Client: One target tyrosine meets both a backbone hydrogen bond and an aromatic ring from my 84-residue minibinder. The target is tRNA (guanine(9)-N(1))-methyltransferase from Mucorales, possibly just one domain.

Target: MADTPSSRFGELPTLELPSFLEFLKLKNFPLKVYPSVYEPPRPTKDTLFIYGPGYRNNQASFDVDCLVIQMYLKFCGIDFQVNNINEPAASPSGKLPFLATVSGSIYNDQETVNWVKETRNLEKHLSNDKDREQAKAFVTLVETKLKAALLFSMWLEPLNANQTTYKSYYGHTPTPVNMIVSYKKQKEIVQSLLTDRDILVREEIYQDAAQTLEALSVKLGDQPYFFGSSEPTYIDAVIFSYLHSILSMPKIVDGDFPEEERKQAATLSKLARKHENLVKYAKAIYESWLK

Starting binder: GKSPYRPKSEKDAELMAKYILLYYDLMEEAGVLDDKAKEVVEKLYKDLKELTLDKVNKIIEENKDDPDANFAAKVFKELIKKKQ

Here is the predicted structure of the unmutated complex.
Amino acid sequence: MADTPSSRFGELPTLELPSFLEFLKLKNFPLKVYPSVYEPPRPTKDTLFIYGPGYRNNQASFDVDCLVIQMYLKFCGIDFQVNNINEPAASPSGKLPFLATVSGSIYNDQETVNWVKETRNLEKHLSNDKDREQAKAFVTLVETKLKAALLFSMWLEPLNANQTTYKSYYGHTPTPVNMIVSYKKQKEIVQSLLTDRDILVREEIYQDAAQTLEALSVKLGDQPYFFGSSEPTYIDAVIFSYLHSILSMPKIVDGDFPEEERKQAATLSKLARKHENLVKYAKAIYESWLK
Amino acid sequence: GKSPYRPKSEKDAELMAKYILLYYDLMEEAGVLDDKAKEVVEKLYKDLKELTLDKVNKIIEENKDDPDANFAAKVFKELIKKKQ
């Protein structure tokens, strides 16, 4: 029986620990451990489970995908509460956000949008087909080009990653486990960005973001909501969520960091701030819906 | 005195070995270990009784061109710091 430490290194992922080592399986290590099927308690009120609170205890999620759903539910007048669970393993899909309804249903992000439309009949939508098709095109542009820049800014600009992003997503997890999960996540982000390109070129990612922001600025003009809608719709939930995520990222002003790195960390925020009407739009929605 | 980063006894060495295996399992499950990173962890394990922050920092520098190996060494640097 030759069960030595060196013989284990090549095969460890599939082996159970010996019983005398089970104390190394901490209940919350590496993250909170949930059963393979986590069933949250049935809420007394429809509950959206998200990453949060936002920066500086903002009620808006710091995660853009969570914030899109959070804002869409608000715009559609859904009466719901938020749980800042901060643990995607709690979700059946392994992702946040998810909605748990009083009826006992669990919905991912897209299923939540469908639920608003088909079960609650509270969808806010644009009135004509041309505007709806153009809105889909803008959402696609944002979720490809602007999302790539947001992910790059959050995870691949070292100051943003180290001073803000890792702490937001994994600050509740003890070192060095938080290092392991952060590194795994960064690798996943790199792979997702490489799906559409052979190499990551920082300047091209931010140029695409700048062009996207300009297109949004021109399309919005001085209107309170996209396409001149009297109420915010799904496109506004998406665009606000991206603008808020970009603009609310904490500014790194500490003189302990080199100025050039601080400028690189602020690149995406500076691109967005060139468009005064987009800043005003995001501020107005924040004040009306998140204050 | 001794460096607070160095195991003093057989029991301390056994505890450090258990943490190395635990962190190896965690990194393997996370899918962050290439072949070089596994070699780094094996080296850290074999050198356990004489492991110091200086030696770990040298391993970090020696593996600066392999991100997974460099990262694995940094995880074990944190392990040594926690034993202080």

Consultant: Every structure and outcome here is computed, with no experimental confirmation. That tyrosine, Tyr183, shares a target helix with Met179 and Ile180, just beyond the loop residues Thr175 and Pro176. The site also includes the target's Phe9 and Phe29.

Client: The first round changes the binder's leucine 21 to glutamate, in helix 1. The leucine rests against target Phe9. Would the grip loosen?

Consultant: No, the predicted grip stays about the same. Glutamate still reaches Phe9, so leucine seems dispensable there. We keep the starting design.

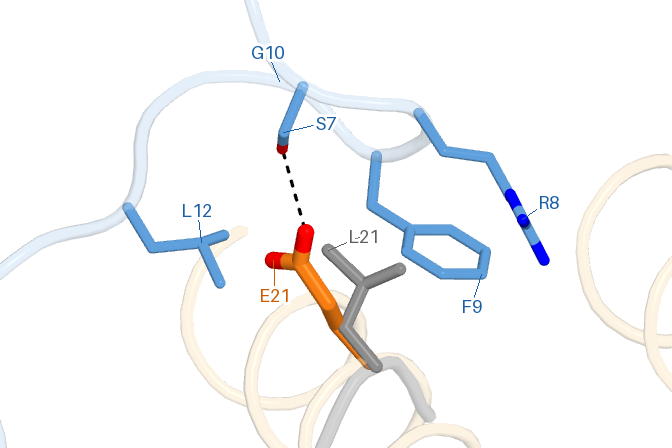
Leucine 21 to glutamate near target Arg8, Phe9 and Leu12, with the old side chain gray, the new one orange and target residues blue. Each close-up shows one of several predicted models, with close polar atoms joined by dashes; the discussion ignores those that don't recur across predictions.

Client: Is alanine 30 to serine with aspartate 68 to threonine favourable? The alanine touches target Lys184; the aspartate hydrogen-bonds to target Tyr183 and forms a salt bridge with Lys187.

Consultant: No, it is predicted to be strongly unfavourable, with no reliable placement of the binder. Threonine cannot supply that salt bridge, a plausible cause, though serine may share the blame.

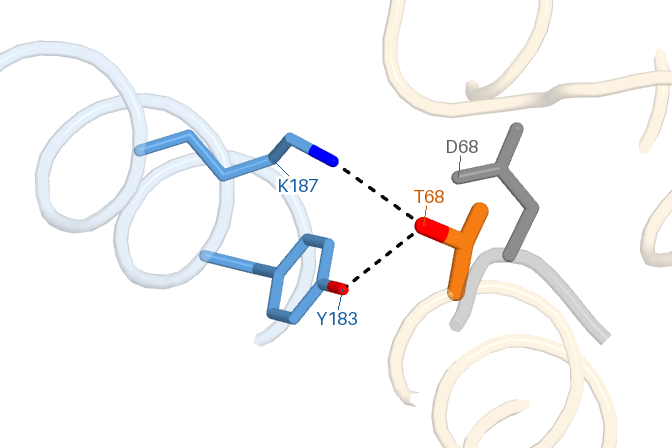
Aspartate 68 to threonine beside target Tyr183 and Lys187.

Client: Would aspartate 25 to lysine with valine 75 to lysine be an improvement? The aspartate has no lasting contact, while the valine, in helix 4, sits against target Pro176.

Consultant: No, a large predicted setback, and the binding arrangement becomes uncertain. A charge against the nonpolar proline could be costly, but the two substitutions aren't separated.

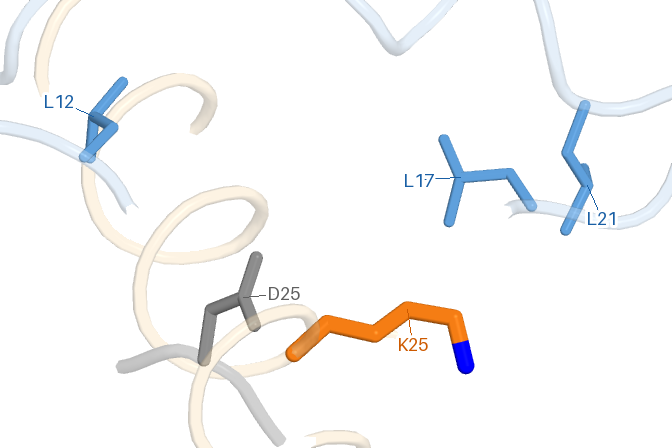
Aspartate 25 to lysine near target Leu12, Leu17 and Leu21.

Client: Lysine 82, in helix 4, leans on target Thr175 and hydrogen-bonds to its backbone. Would lysine 82 to glutamine weaken the hold?

Consultant: No, the modelled hold tightens, making this the best design so far. Glutamine keeps the hydrogen bond, and binder Tyr23 gains contact with target Ile180. A neutral donor may suit that backbone better than a charged one.

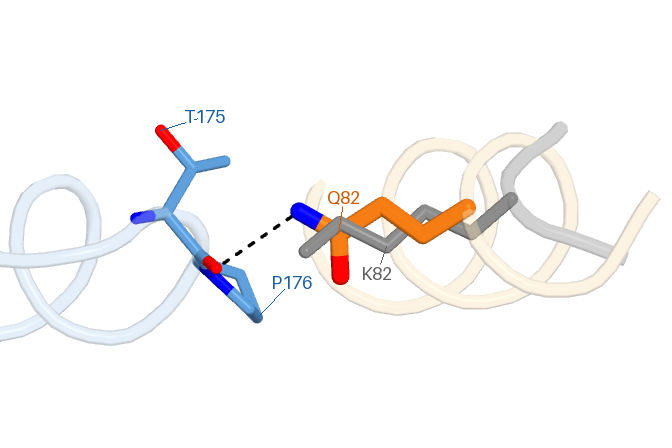
Lysine 82 to glutamine beside target Thr175 and Pro176.

Client: Does tyrosine 24 to lysine with glutamate 78 to methionine favour binding? The tyrosine now hydrogen-bonds to target Arg8 and touches Phe9; the glutamate lies along target Thr175 and Met179.

Consultant: No, the prediction is unfavourable. The binder shifts, and although methionine adds target Pro176, lysine makes no stable contact. Losing the ring against Phe9 may outweigh that gain.

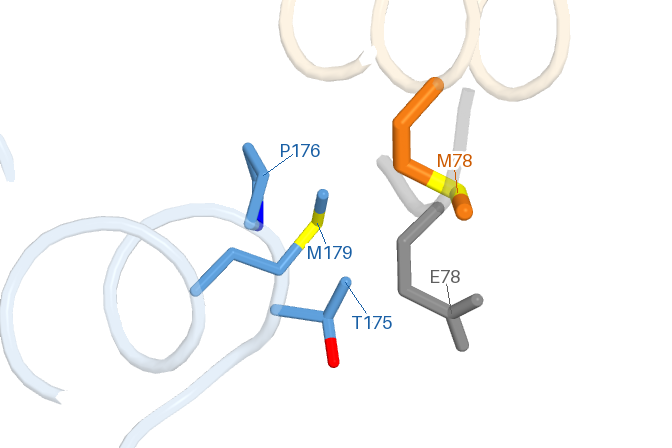
Glutamate 78 to methionine among target Thr175, Pro176 and Met179.

Client: Would leucine 22 to valine with aspartate 25 to serine beat the best design so far? The leucine grazes target Leu24, and the aspartate now brushes target Thr4, Pro5 and Ser6.

Consultant: No, it's a predicted lateral move, so we leave it. Valine just reaches target Leu17 and serine holds nothing consistently. Such faint contacts probably offered little to lose.

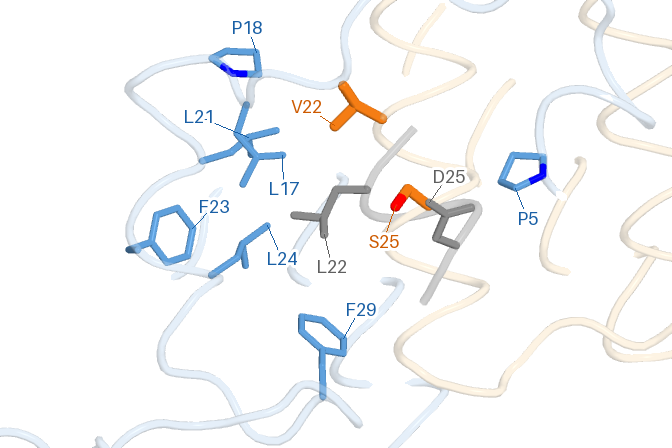
Leucine 22 to valine and aspartate 25 to serine near target Pro5, Leu17 and Leu24.

Client: Phenylalanine 71, in helix 4, nestles against target Met179, Ile180 and Tyr183. Would phenylalanine 71 to tyrosine lose grip?

Consultant: Yes, the computed grip loosens greatly. Tyrosine gains a hydrogen bond to the Met179 backbone but loses Ile180. Accommodating the hydroxyl likely pulls the ring out of its hydrophobic seat.

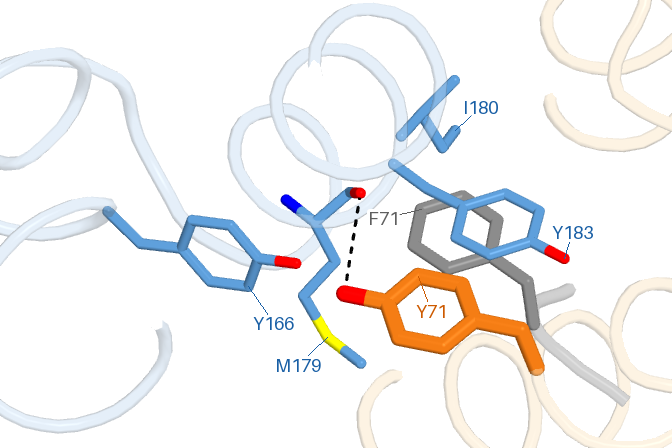
Phenylalanine 71 to tyrosine among target Met179, Ile180 and Tyr183.

Client: Is leucine 26 to arginine a favourable substitution? This helix 1 leucine presses on target Phe29.

Consultant: No, it is predicted to be unfavourable. Arginine only skims the target's Leu24, Leu26 and Phe29, and binder Ala30 and Val41 lose contacts. This greasy patch probably suits a long, charged side chain poorly.

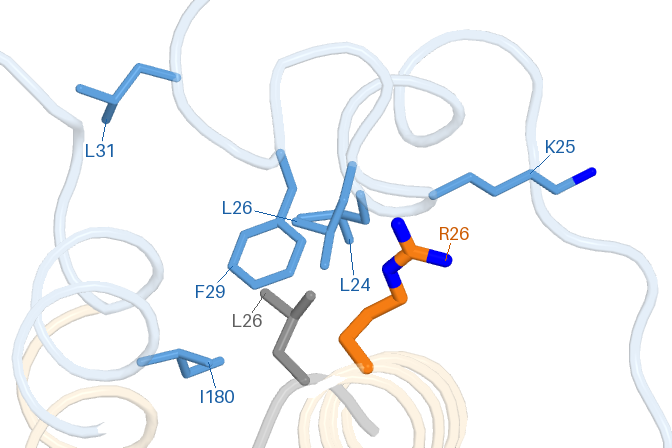
Leucine 26 to arginine near target Leu24, Leu26 and Phe29.

Client: Would leucine 21 to glutamate with leucine 22 to glutamate improve things? The first now contacts target Pro5, Phe9 and Leu12; the second grazes target Leu24.

Consultant: No, a large computed setback, leaving no dependable pose. Glutamate 21 alone was tolerated in the starting design, so I suspect the charge at 22, or two adjacent charges facing nonpolar residues.

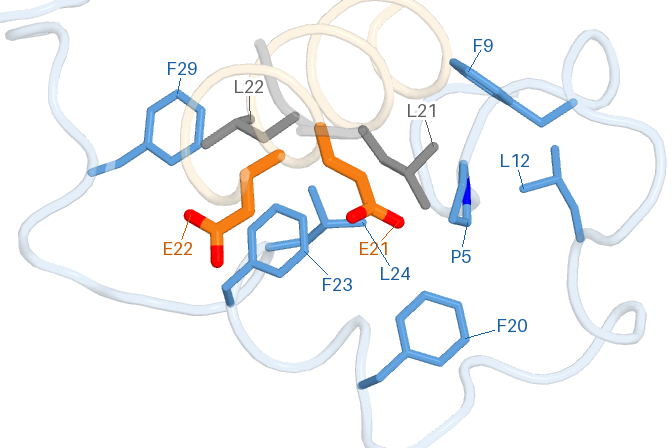
Leucines 21 and 22 to glutamate, overlaid on the earlier pose near target Phe9, Leu12 and Leu24.

Client: From those same contacts, would leucine 21 to glutamate with leucine 22 to phenylalanine loosen the grip?

Consultant: No, the predicted grip tightens, and this becomes the best design so far. The binder repositions, with phenylalanine against target Phe29 and Pro30 and glutamate lacking a regular partner. Only position 22 differs from the previous round, suggesting that it prefers a hydrophobic ring to a charge.

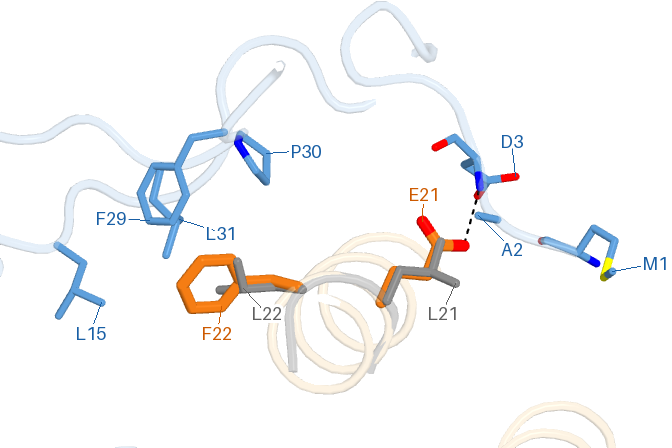
Leucine 22 to phenylalanine and leucine 21 to glutamate, with target Leu15, Phe29 and Pro30.

Client: Is leucine 48 to valine with phenylalanine 76 to isoleucine favourable? They sit in a loop and helix 4 respectively, neither consistently touching the target.

Consultant: Yes, the prediction is favourable, and we carry both forward. Neither new residue engages the target, but the pose moves: binder Glu42 gains target Phe9, and binder Glu78 gains target Pro176. Repacking within the binder might be responsible; direct contacts don't explain it.

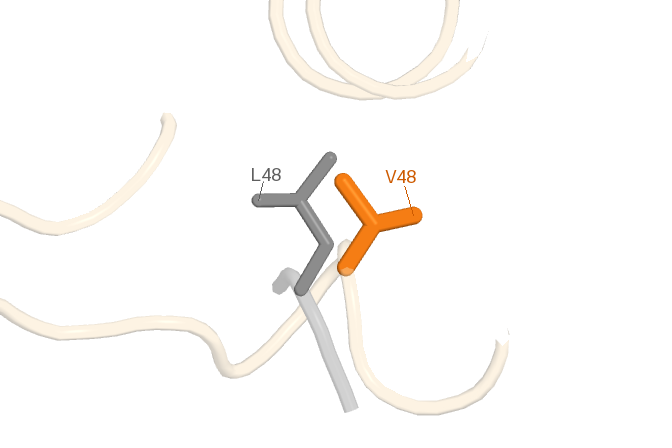
Leucine 48 to valine, with no target residue close enough to draw.

Client: Would valine 32 to glycine with glutamine 82 to glutamate be a step up? The loop valine rests on target Tyr183 and Lys184, and the glutamine bonds to target Thr175's backbone.

Consultant: No, a major predicted setback. Glycine scarcely reaches target Lys187, while glutamate merely brushes target Thr175 and Pro176. Both the packing and the hydrogen-bond donor disappear, and either loss could matter.

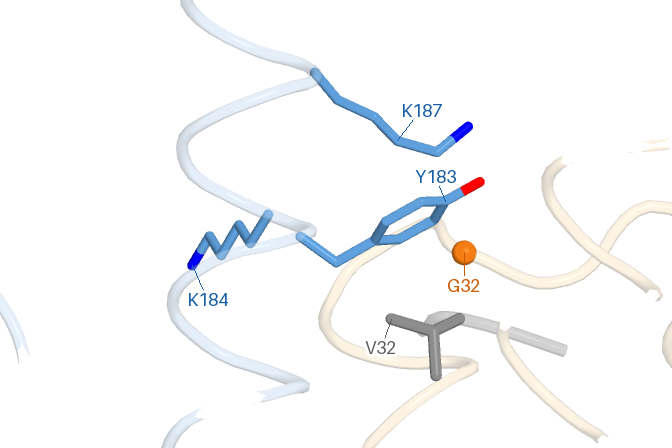
Valine 32 to glycine beside target Tyr183, Lys184 and Lys187.

Client: Would glutamate 21 to valine with tyrosine 45 to serine cost grip? The glutamate now touches target Ser7 and hydrogen-bonds to Arg8's backbone; the helix 2 tyrosine meets target Phe9.

Consultant: No, the modelled grip is about unchanged, so neither is kept. Valine contacts target Phe9 and Leu12, and serine still touches Phe9. New packing may offset the lost bond.

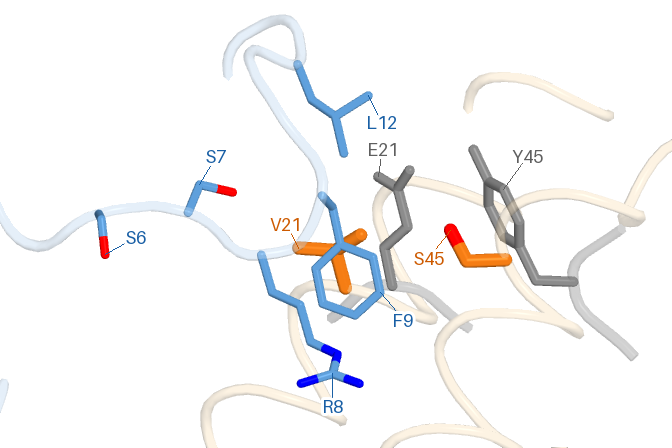
Glutamate 21 to valine and tyrosine 45 to serine near target Ser7, Arg8, Phe9 and Leu12.

Client: Is glutamate 29 to isoleucine with glutamate 78 to glycine beneficial? The former has no stable target contact; the latter spans target Thr175, Pro176 and Met179.

Consultant: No, it is predicted to be very unfavourable, with no trustworthy pose. Glycine removes that packing and may destabilise helix 4, though isoleucine's part is unknown.

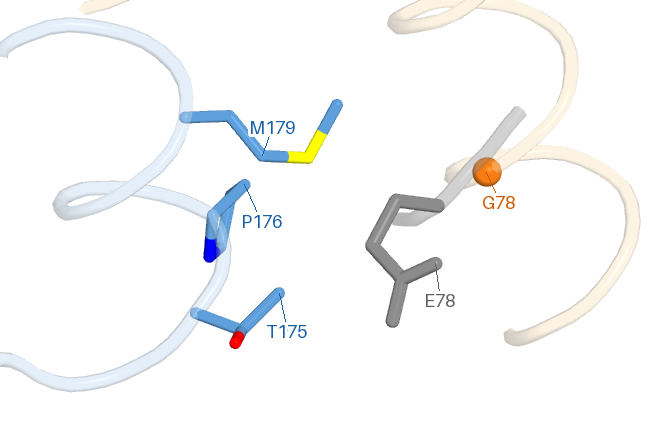
Glutamate 78 to glycine, overlaid on the earlier pose beside target Thr175, Pro176 and Met179.

Client: Would tyrosine 23 to methionine improve on the best design so far? The ring, in helix 1, covers target Pro176 and Ile180.

Consultant: No, the computed change is lateral, and tyrosine stays. Methionine only lightly touches those two and target Val177, but binder Val75 gains Ile180 and binder Tyr24 bonds to target Arg8, perhaps compensating.

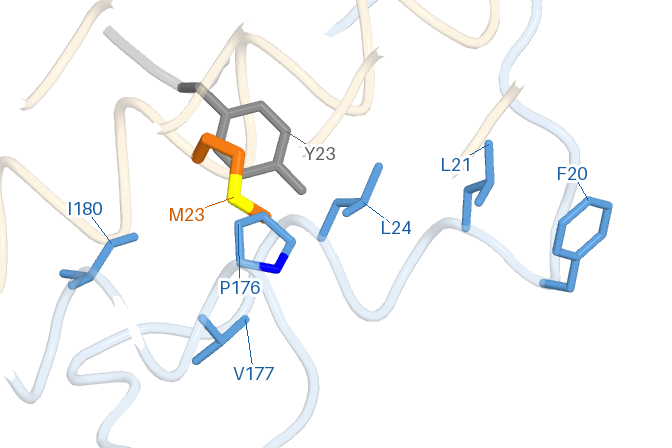
Tyrosine 23 to methionine near target Pro176, Val177 and Ile180.

Client: Would phenylalanine 22 to tyrosine with leucine 26 to phenylalanine weaken the hold? Position 22 now lies against target Leu21 and Lys25, and position 26 against target Phe29 and Ile180.

Consultant: Yes, the predicted hold weakens sharply. Tyrosine moves to target Leu24, and the new phenylalanine adds target Val177, but the binder shifts and its Glu78 loses target Pro176. The combined bulk may displace it.

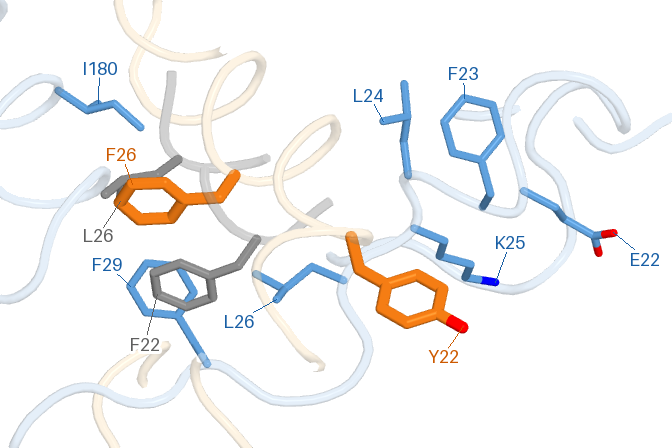
Phenylalanine 22 to tyrosine and leucine 26 to phenylalanine near target Leu24, Lys25, Phe29 and Ile180.

Client: Is lysine 55 to valine with asparagine 57 to aspartate favourable? Both sit in helix 3, without persistent target contacts.

Consultant: It is predicted to be neutral, so we don't adopt it. The replacements don't engage the target either, which likely explains the indifference.

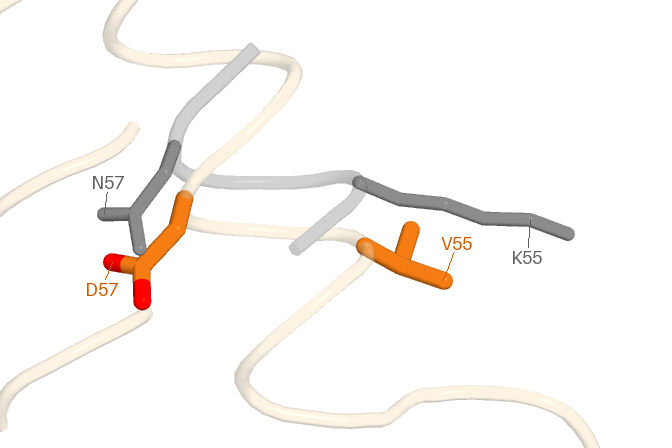
Lysine 55 to valine and asparagine 57 to aspartate, with no target residue near enough to show.

Client: Which design is best overall?

Consultant: The one carrying Glu21, Phe22, Val48, Ile76 and Gln82. Its modelled interface is confident, and its predicted binding is far better than the starting design's.

Final binder: GKSPYRPKSEKDAELMAKYIEFYYDLMEEAGVLDDKAKEVVEKLYKDVKELTLDKVNKIIEENKDDPDANFAAKVIKELIKQKQ

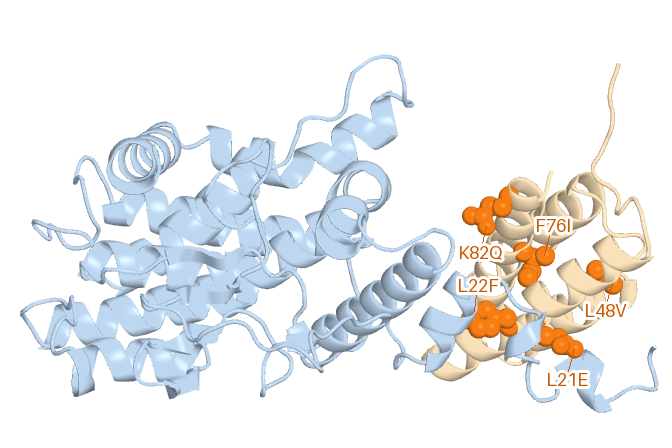
The final complex, target pale blue and binder pale orange, with side chains that differ from the start as orange spheres.

Client: What does this target want from a binder?

Consultant: The predictions favour hydrophobic packing from binder helices 1 and 4, edged with polar bonds. The clearest preferences, from single substitutions, are phenylalanine over tyrosine at 71 against target Met179, Ile180 and Tyr183; leucine over arginine at 26 against target Phe29; and glutamine over lysine at 82 for target Thr175's backbone. Binder position 22 favours phenylalanine, at least alongside Glu21.

Paired substitutions suggest, less firmly, keeping binder Asp68 for target Tyr183 and Lys187, Val32 for target Tyr183 and Lys184, Val75 and Glu78 for the target's Pro176 region, and Tyr24 for target Phe9. Binder positions 21, 23 and 45 look more forgiving.

The predictions argue against charges at binder positions 22, 26 and 75, glycine where a side chain packs, and enlarging 22 and 26 together.